Scientist: How does a binder grip a site where a little hydrophobic surface lies among charged side chains, along a helix and a neighbouring strand? The target is the Acetoanaerobium mutator protein MutT: MILSTHCYIERDDQILMMHRIKKKNDIHMNRWVGLGGKMNPGETPEQCIIREIYEESNLKANSVKLHGFITFPDFMGDNDWYMFLFSCDDFSGDVIENEEGKLKWISKSDINQLNMLEGDKIFMEWMNKYNFFTARFTYKDDDLIDYSLDTII
The starting nanobody, numbered sequentially, is: QVQLVESGGGLVQPGGSLRLSCAASGSIVRSLFMGWYRQAPGKQRELVAHIVGSDTKKYADSVKGRFTISRDNAKNTVYLQMNSLKPEDTAVYYCNERRLGYDSSRGIYRLSEDSWGQGTQVTVSS

Computed backbone of the complex, before any changes:
């Protein structure tokens, strides 16, 4: 099983989004995502997400807020994925892009127009409604076929 | 909060090597950012290297390929291996850390303010 973190960095009604850039003829990845990645052995979710933000954007997140824990059964690489979902509105530094993709500040009003996984649009709305939630999103290939909102606080 | 003590500085000829050590008074497991900064006389303190978590490293352009940062959590120590030293590397070198902690007044985890050691002098001259 894969433990991961994901974060939406916010400033002035904008969200820092990454456009994933494919490097070969495979067309599977051309979507916008937040920042994040896999947890290293012994990391807490907070340590992981602050490190990933720094790696991917050069920003130092001074604090992060945990919003949810999401299960993706049989998602990528025949693995169950588990994701800690965060936001960040307190950071320092200037954005410097890494190899994983291009970074852009996207207005919140434009987010729904981005090529994002459908489940991402759903749990982003839940981040605005709830303090904390647990959920499951089930995909077949890149199609969302089922989901549940399990715990709300 | 931990105290940081640098050591390993000294006088060395151009092309030489030094290994700086930064000993912490306690556990560095929660010291998410650890790094080395330097300050030459009359200049601002500048980043030399960061290590973030166990193995994410960033270096100033002026030291890339010559300096290596590492950490040993079991010994509560961060190192800076400095090779191919140049006169422009002459400075006081400071160990730095920012640790992640729970801020109960805000109910969130926060990265601490910078914590600094006392510095160790590195002098590179013929």
């Amino acid at each position: 099983m894969i433990l991961s973190t994901h974060c939406y960095i916010e400033r002035d009604d904008q969200i820092l989004m990454m456009h994933r850039i494919k490097k070969k003829n495979d067309i599977h990845m051309n979507r916008w995502v937040g920042l994040g990645g896999k947890m290293n052995p012994g990391e807490t979710p907070e340590q992981c997400i602050i490190r990933e933000i720094y790696e991917e954007s050069n920003l130092k997140a001074n604090s992060v807020k945990l919003h949810g824990f999401i299960t993706f059964p049989d998602f990528m690489g025949d693995n169950d994925w588990y994701m800690f979902l965060f936001s960040c509105d307190d950071f320092s530094g200037d954005v410097i892009e890494n190899e994983e993709g291009k970074l852009k500040w996207i207005s919140k009003s434009d987010i729904n127009q981005l090529n994002m996984l459908e489940g991402d649009k759903i749990f982003m709305e839940w981040m605005n409604k709830y303090n904390f939630f647990t959920a499951r999103f089930t995909y077949k290939d890149d199609d969302l076929i089922d989901y549940s909102l399990d715990t709300i606080i | 909060q931990v105290q940081l003590v640098e050591s390993g500085g000294g006088l060395v000829q151009p092309g030489g090597s030094l290994r700086l050590s930064c000993a912490a008074s306690g556990s560095i497991v929660r010291s998410l950012f650890m790094g080395w900064y330097r300050q030459a006389p009359g200049k601002q303190r500048e980043l030399v290297a960061h290590i973030v978590g166990s193995d994410t490293k960033k270096y100033a352009d002026s030291v890339k390929g010559r300096f290596t940062i590492s950490r040993d959590n079991a010994k509560n120590t961060v190192y800076l291996q400095m090779n191919s030293l140049k006169p422009e590397d002459t400075a006081v070198y400071y160990c730095n850390e920012r640790r992640l902690g729970y801020d109960s007044s805000r109910g969130i985890y926060r990265l601490s303010e910078d914590s600094w050691g006392q510095g160790t002098q590195v002098t590179v001259s013929s």

Colleague: It must cover the nonpolar patch without stranding polar groups. The structures here, and every verdict on whether binding rises, falls or holds, are computed rather than measured.

Scientist: The first round is I108W/R110H, in CDR3. Ile108 grazes target Ser63 and Val64; Arg110 contacts Ser63 and forms a salt bridge with target Asp90. Is the variant predicted to be stronger or weaker than the start?

Colleague: Weaker. Trp108 lies against target Ser63, Val64 and Lys65, but His110 loses the salt bridge, which may outweigh the added packing.

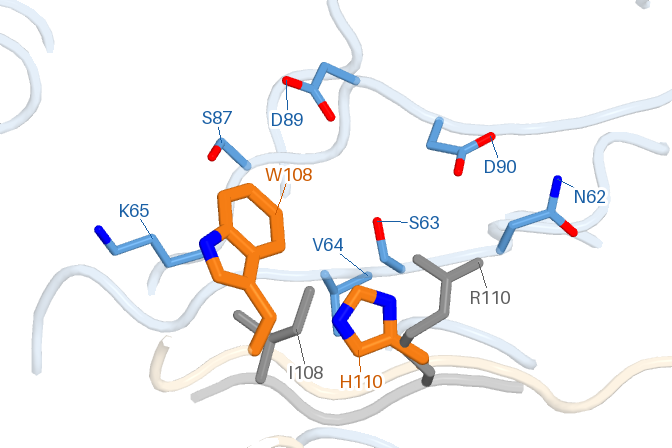
I108W/R110H near target Ser63, Val64, Lys65 and Asp90, with old side chains gray, new ones orange and target residues blue. These views use one predicted model apiece and draw its polar contacts as dashes; the text counts only contacts that most of the models share.

Scientist: In CDR2, Thr56 touches target Arg51 and hydrogen-bonds to Glu55; Lys58 bonds to target Asn58 and the Tyr54 backbone. Does T56S/K58R push predicted affinity up or down?

Colleague: Up, so both changes stay. Ser56 keeps the Glu55 bond, while Arg58 adds one to that residue's backbone. Arginine's extra donors may suit the carbonyls at the helix end.

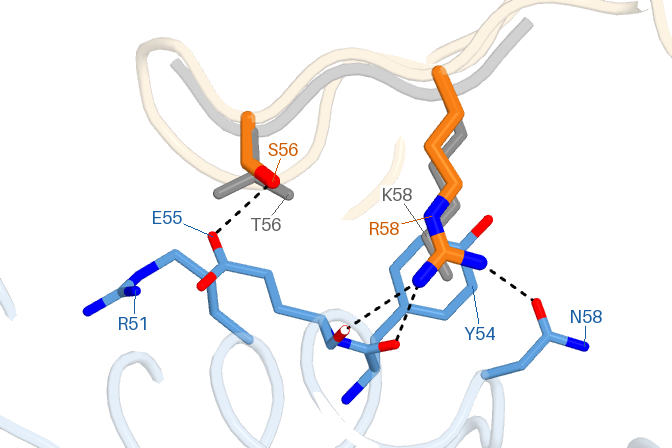
T56S/K58R beside target Arg51, Tyr54, Glu55 and Asn58.

Scientist: Gly53, also in CDR2, has no lasting target contact. Does G53V do anything to modelled binding?

Colleague: Yes, it weakens it greatly. Val53 reaches target Arg51, a contact that doesn't explain the loss.

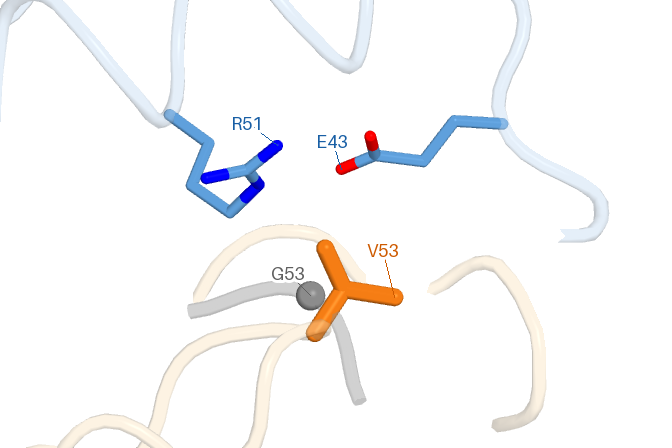
G53V near target Glu43 and Arg51.

Scientist: Phe33, in CDR1, nestles against target Ile50, Tyr54 and Lys60. Can F33Y be expected to out-bind the best design so far?

Colleague: No, it falls far short, with no reliable binding arrangement. Perhaps the added hydroxyl finds neither room nor a partner there.

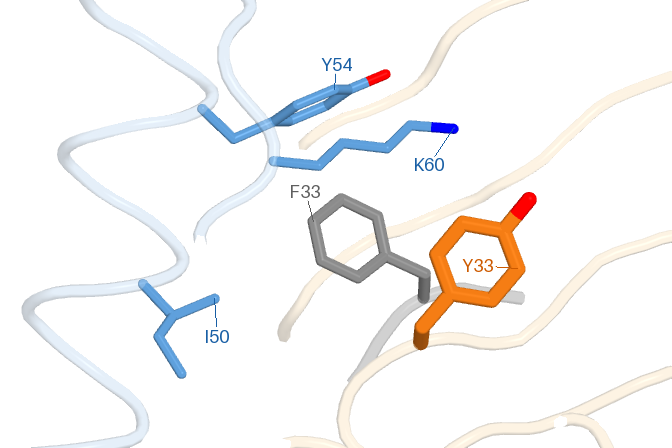
F33Y with target Ile50, Tyr54 and Lys60.

Scientist: Take L32K/F33H/V52L/S56P. Leu32 touches target Gln47 and Ile50, Phe33 sits as before, Val52 meets target Arg51 and Tyr54, and Ser56 bonds to Glu55. Is that a stronger or weaker predicted binder?

Colleague: Much weaker, and again its placement is uncertain. Two hydrophobic contacts turn polar and proline removes a hydrogen-bond donor, but no single change can be blamed.

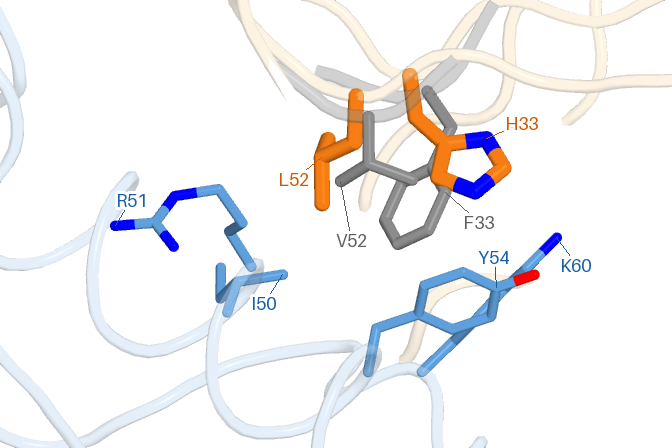
F33H and V52L laid onto the earlier design's pose, near target Ile50, Arg51, Tyr54 and Lys60.

Scientist: Next is L32I/S54K/L100G/I108T. Leu32 and CDR3's Leu100 both touch target Gln47 and Ile50, with Leu100 also reaching Glu46. Binder Ser54 has no stable contact, and Ile108 brushes target Ser63. Which way does computed affinity move?

Colleague: Sharply up, and all four are carried forward. Ile32 keeps leucine's contacts, Lys54 and Gly100 make no lasting ones, and Thr108 meets target Lys65. Binder Tyr109 now rests on target Ile50, and the Val29 backbone bonds to target Gln47. Removing Leu100 may let the loops settle closer, though that change isn't tested alone.

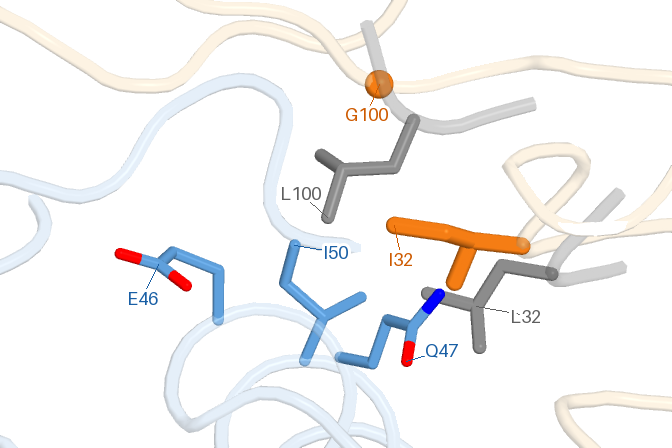
L32I and L100G beside target Glu46, Gln47 and Ile50.

Scientist: Does F33L alter predicted binding? Phe33 still touches target Ile50, Tyr54 and Lys60.

Colleague: Yes, it weakens it severely. Leu33 holds none of those contacts, and binder His50 loses its hydrogen bond to target Lys60. With tyrosine also disfavored, the site seems to want a flat, wholly nonpolar ring.

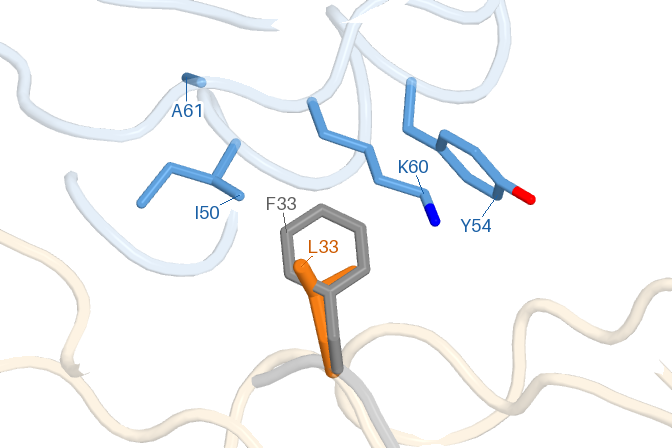
F33L near target Ile50, Tyr54, Lys60 and Ala61.

Scientist: Ser56 bonds to target Glu55. Tyr109 covers target Glu46, Ile50 and Val64, and pairs backbone to backbone with Val64. Can S56D/Y109I beat the best design so far in the predictions?

Colleague: No, it trails badly, without a dependable bound position. Asp56 would put negative charge beside target Glu55, and Ile109 lacks the ring's breadth; either could be responsible.

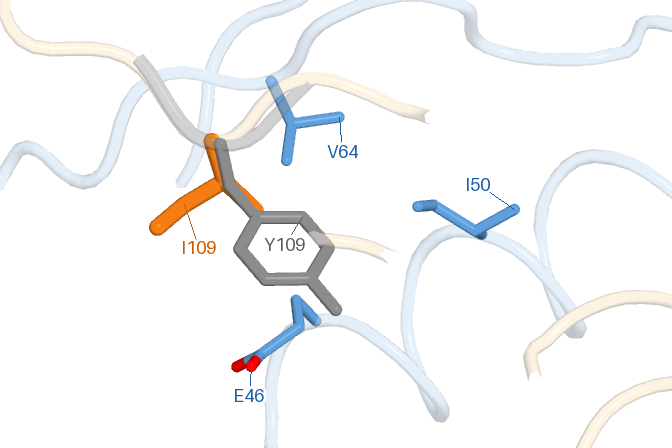
Y109I with target Glu46, Ile50 and Val64.

Scientist: Consider S56T/R58N/Y109M/L111V. Ser56 and Tyr109 sit as before. Arg58 bonds to target Asn58 and the Tyr54 and Glu55 backbones; Leu111 touches target Ile50 and pairs with the Asn62 backbone. Is the modelled binder stronger or weaker?

Colleague: Far weaker. Thr56 and Met109 keep their predecessors' partners, but the binder's new Asn58 reaches only target Tyr54, and Val111 loses Ile50. Binder Phe33 also leaves target Tyr54. Shorter side chains at 58 and 111 plausibly contribute.

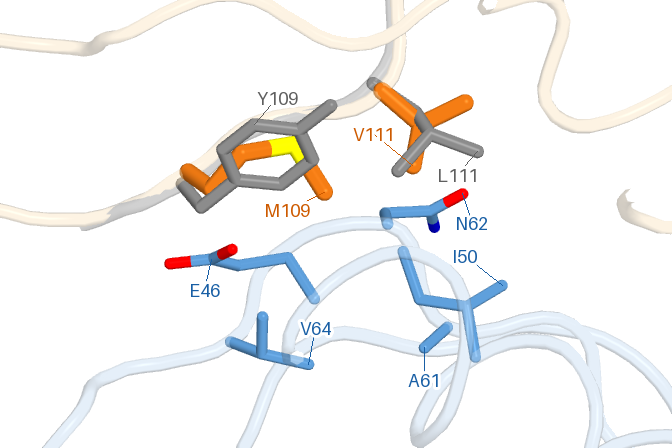
Y109M and L111V near target Glu46, Ile50, Asn62 and Val64.

Scientist: Gly53 still has no steady partner. On the present design, does G53V send predicted affinity up or down?

Colleague: Up, and it is kept. Val53 now lies against target Gln47 rather than Arg51, although binder Ser56 and Arg58 lose some contact with target Glu55. The intervening L32I/S54K/L100G/I108T may have repositioned the loop, so a change rejected in one setting can help in another.

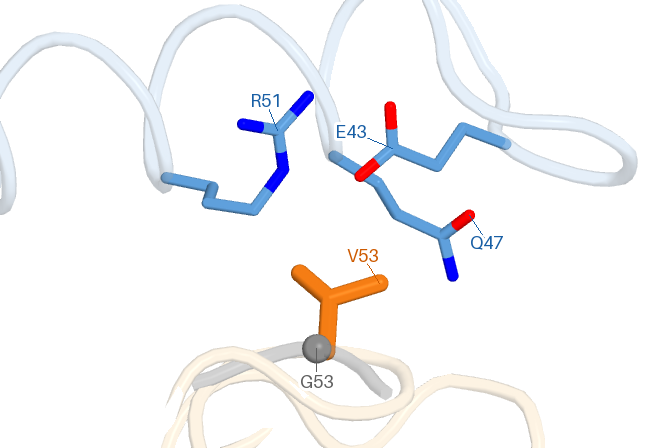
G53V with target Glu43, Gln47 and Arg51.

Scientist: Arg30, in CDR1, has no persistent contact, while Tyr109 spans target Glu46, Ile50 and Val64. Does R30T/Y109K affect computed binding?

Colleague: Yes, it drops steeply. Thr30 just grazes target Gln47. Lys109 keeps Glu46 and the backbone bond but no longer packs against Ile50 or Val64, and binder Ile32 leaves target Ile50 too. A complementary charge seems a poor trade for hydrophobic cover.

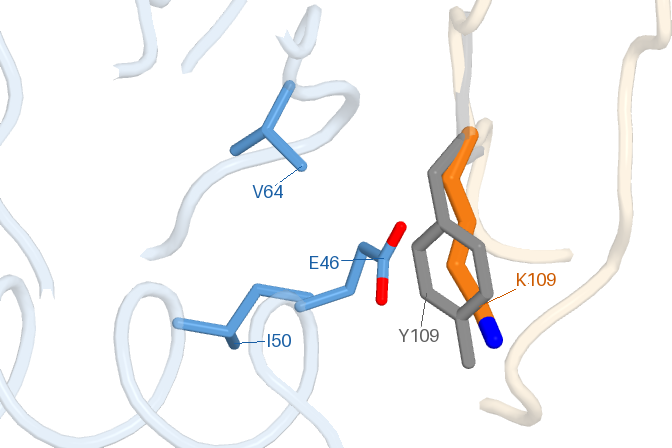
Y109K beside target Glu46, Ile50 and Val64.

Scientist: Val53 touches target Gln47; Arg110 bonds to target Ser63 and pairs with Asp90. Is V53L/R110Y expected to out-bind the best design so far?

Colleague: No, it falls short. Leu53 spreads across target Glu43, Gln47 and Arg51, but Tyr110 only skims Asn62 and Ser63. The missing salt bridge is a likely cost, though leucine may share the blame.

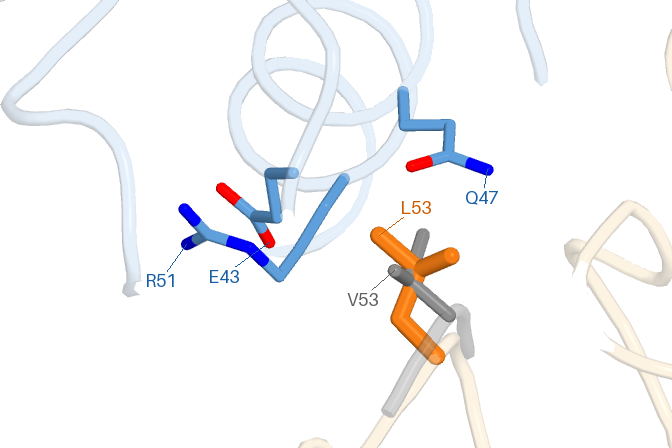
V53L near target Glu43, Gln47 and Arg51.

Scientist: Ile32 rests on target Ile50. Which better describes I32W, a stronger predicted binder or a weaker one?

Colleague: A much weaker one. Trp32 touches target Glu46, Gln47 and Ile50, yet binder Tyr109 stops packing against target Val64. The bulky indole may crowd it out.

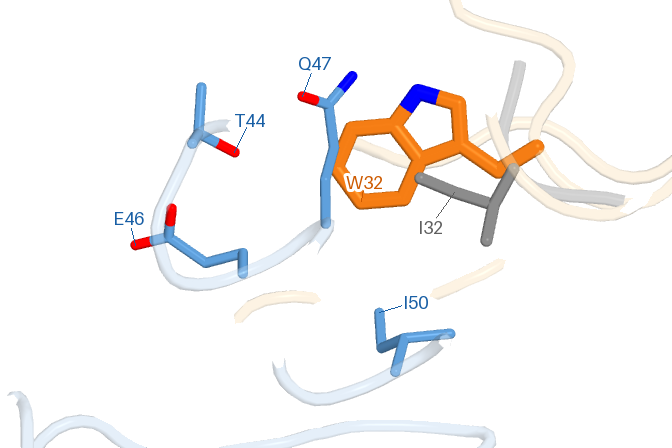
I32W among target Thr44, Glu46, Gln47 and Ile50.

Scientist: In CDR3, Arg98 hydrogen-bonds to target Asn62, and Arg110 holds target Ser63 and Asp90. Would R98G/R110K raise or lower modelled affinity?

Colleague: Lower it. Gly98 loses its bond, and Lys110 hardly meets Asn62 and Ser63, missing Asp90 despite its charge. A new salt bridge from binder Glu113 to target Lys60 doesn't compensate. Arginine's reach and shape may matter at 110, though it is never replaced alone.

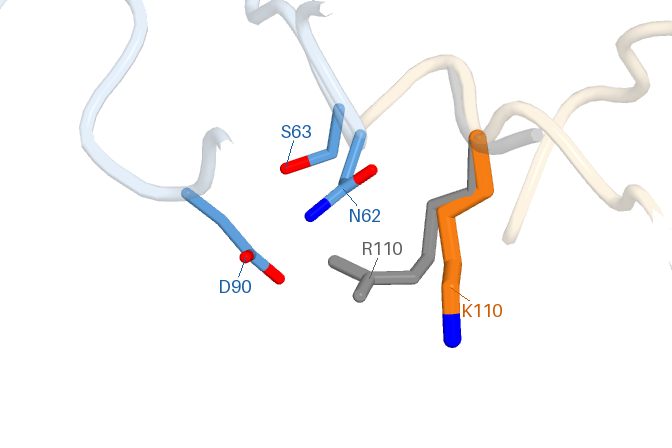
R110K near target Asn62, Ser63 and Asp90.

Scientist: Take F33L/S56L/R58Y/Y109F. Phe33 and Tyr109 flank target Ile50, Ser56 bonds to target Glu55, and Arg58 to target Tyr54 and Asn58. Does predicted binding change?

Colleague: Yes, it weakens greatly. Phe109 preserves tyrosine's contacts, but Leu33 again disengages, while Leu56 and Tyr58 touch the helix without hydrogen bonds. F33L was damaging alone earlier, so this says little about the others.

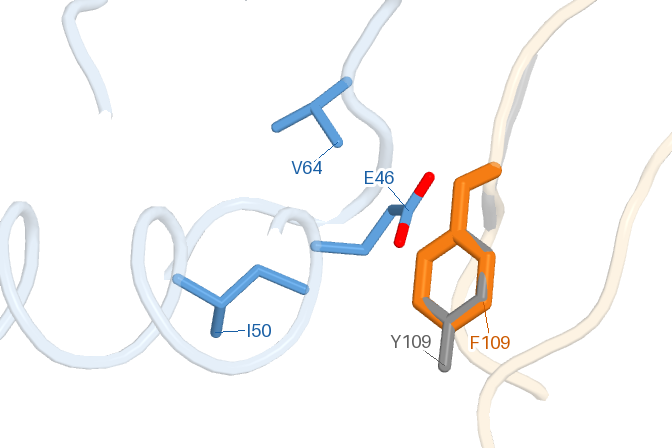
Y109F with target Glu46, Ile50 and Val64.

Scientist: Which design comes out best overall?

Colleague: The one carrying L32I/G53V/S54K/T56S/K58R/L100G/I108T, predicted to bind far better than the start, with a confidently modelled interface: QVQLVESGGGLVQPGGSLRLSCAASGSIVRSIFMGWYRQAPGKQRELVAHIVVKDSKRYADSVKGRFTISRDNAKNTVYLQMNSLKPEDTAVYYCNERRGGYDSSRGTYRLSEDSWGQGTQVTVSS

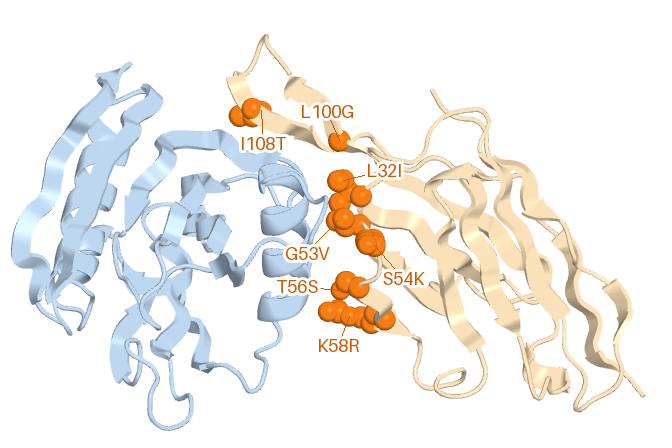
The final complex, with the target pale blue, the binder pale orange and side chains differing from the start as orange spheres.

Scientist: So what does this target want from a binder?

Colleague: The predictions favor hydrophobic cover around target Ile50, supplied by binder Phe33, a modestly sized Ile32, Tyr109 and Leu111, with the last two also pairing backbones with target Val64 and Asn62. Val52 lies on target Arg51 and Tyr54, while Val53 helps only in the later setting, alongside Gly100.

Around that core they favor hydrogen-bonding side chains: Ser56 for target Glu55, His50 and Arg58 for target Tyr54, Arg98 for target Asn62, and Arg110 for target Ser63 and Asp90. The clearest things to avoid are replacing Phe33 and putting tryptophan at 32. Evidence from combined changes also argues against charge at 56 or 109, and against giving up the arginines at 58 and 110.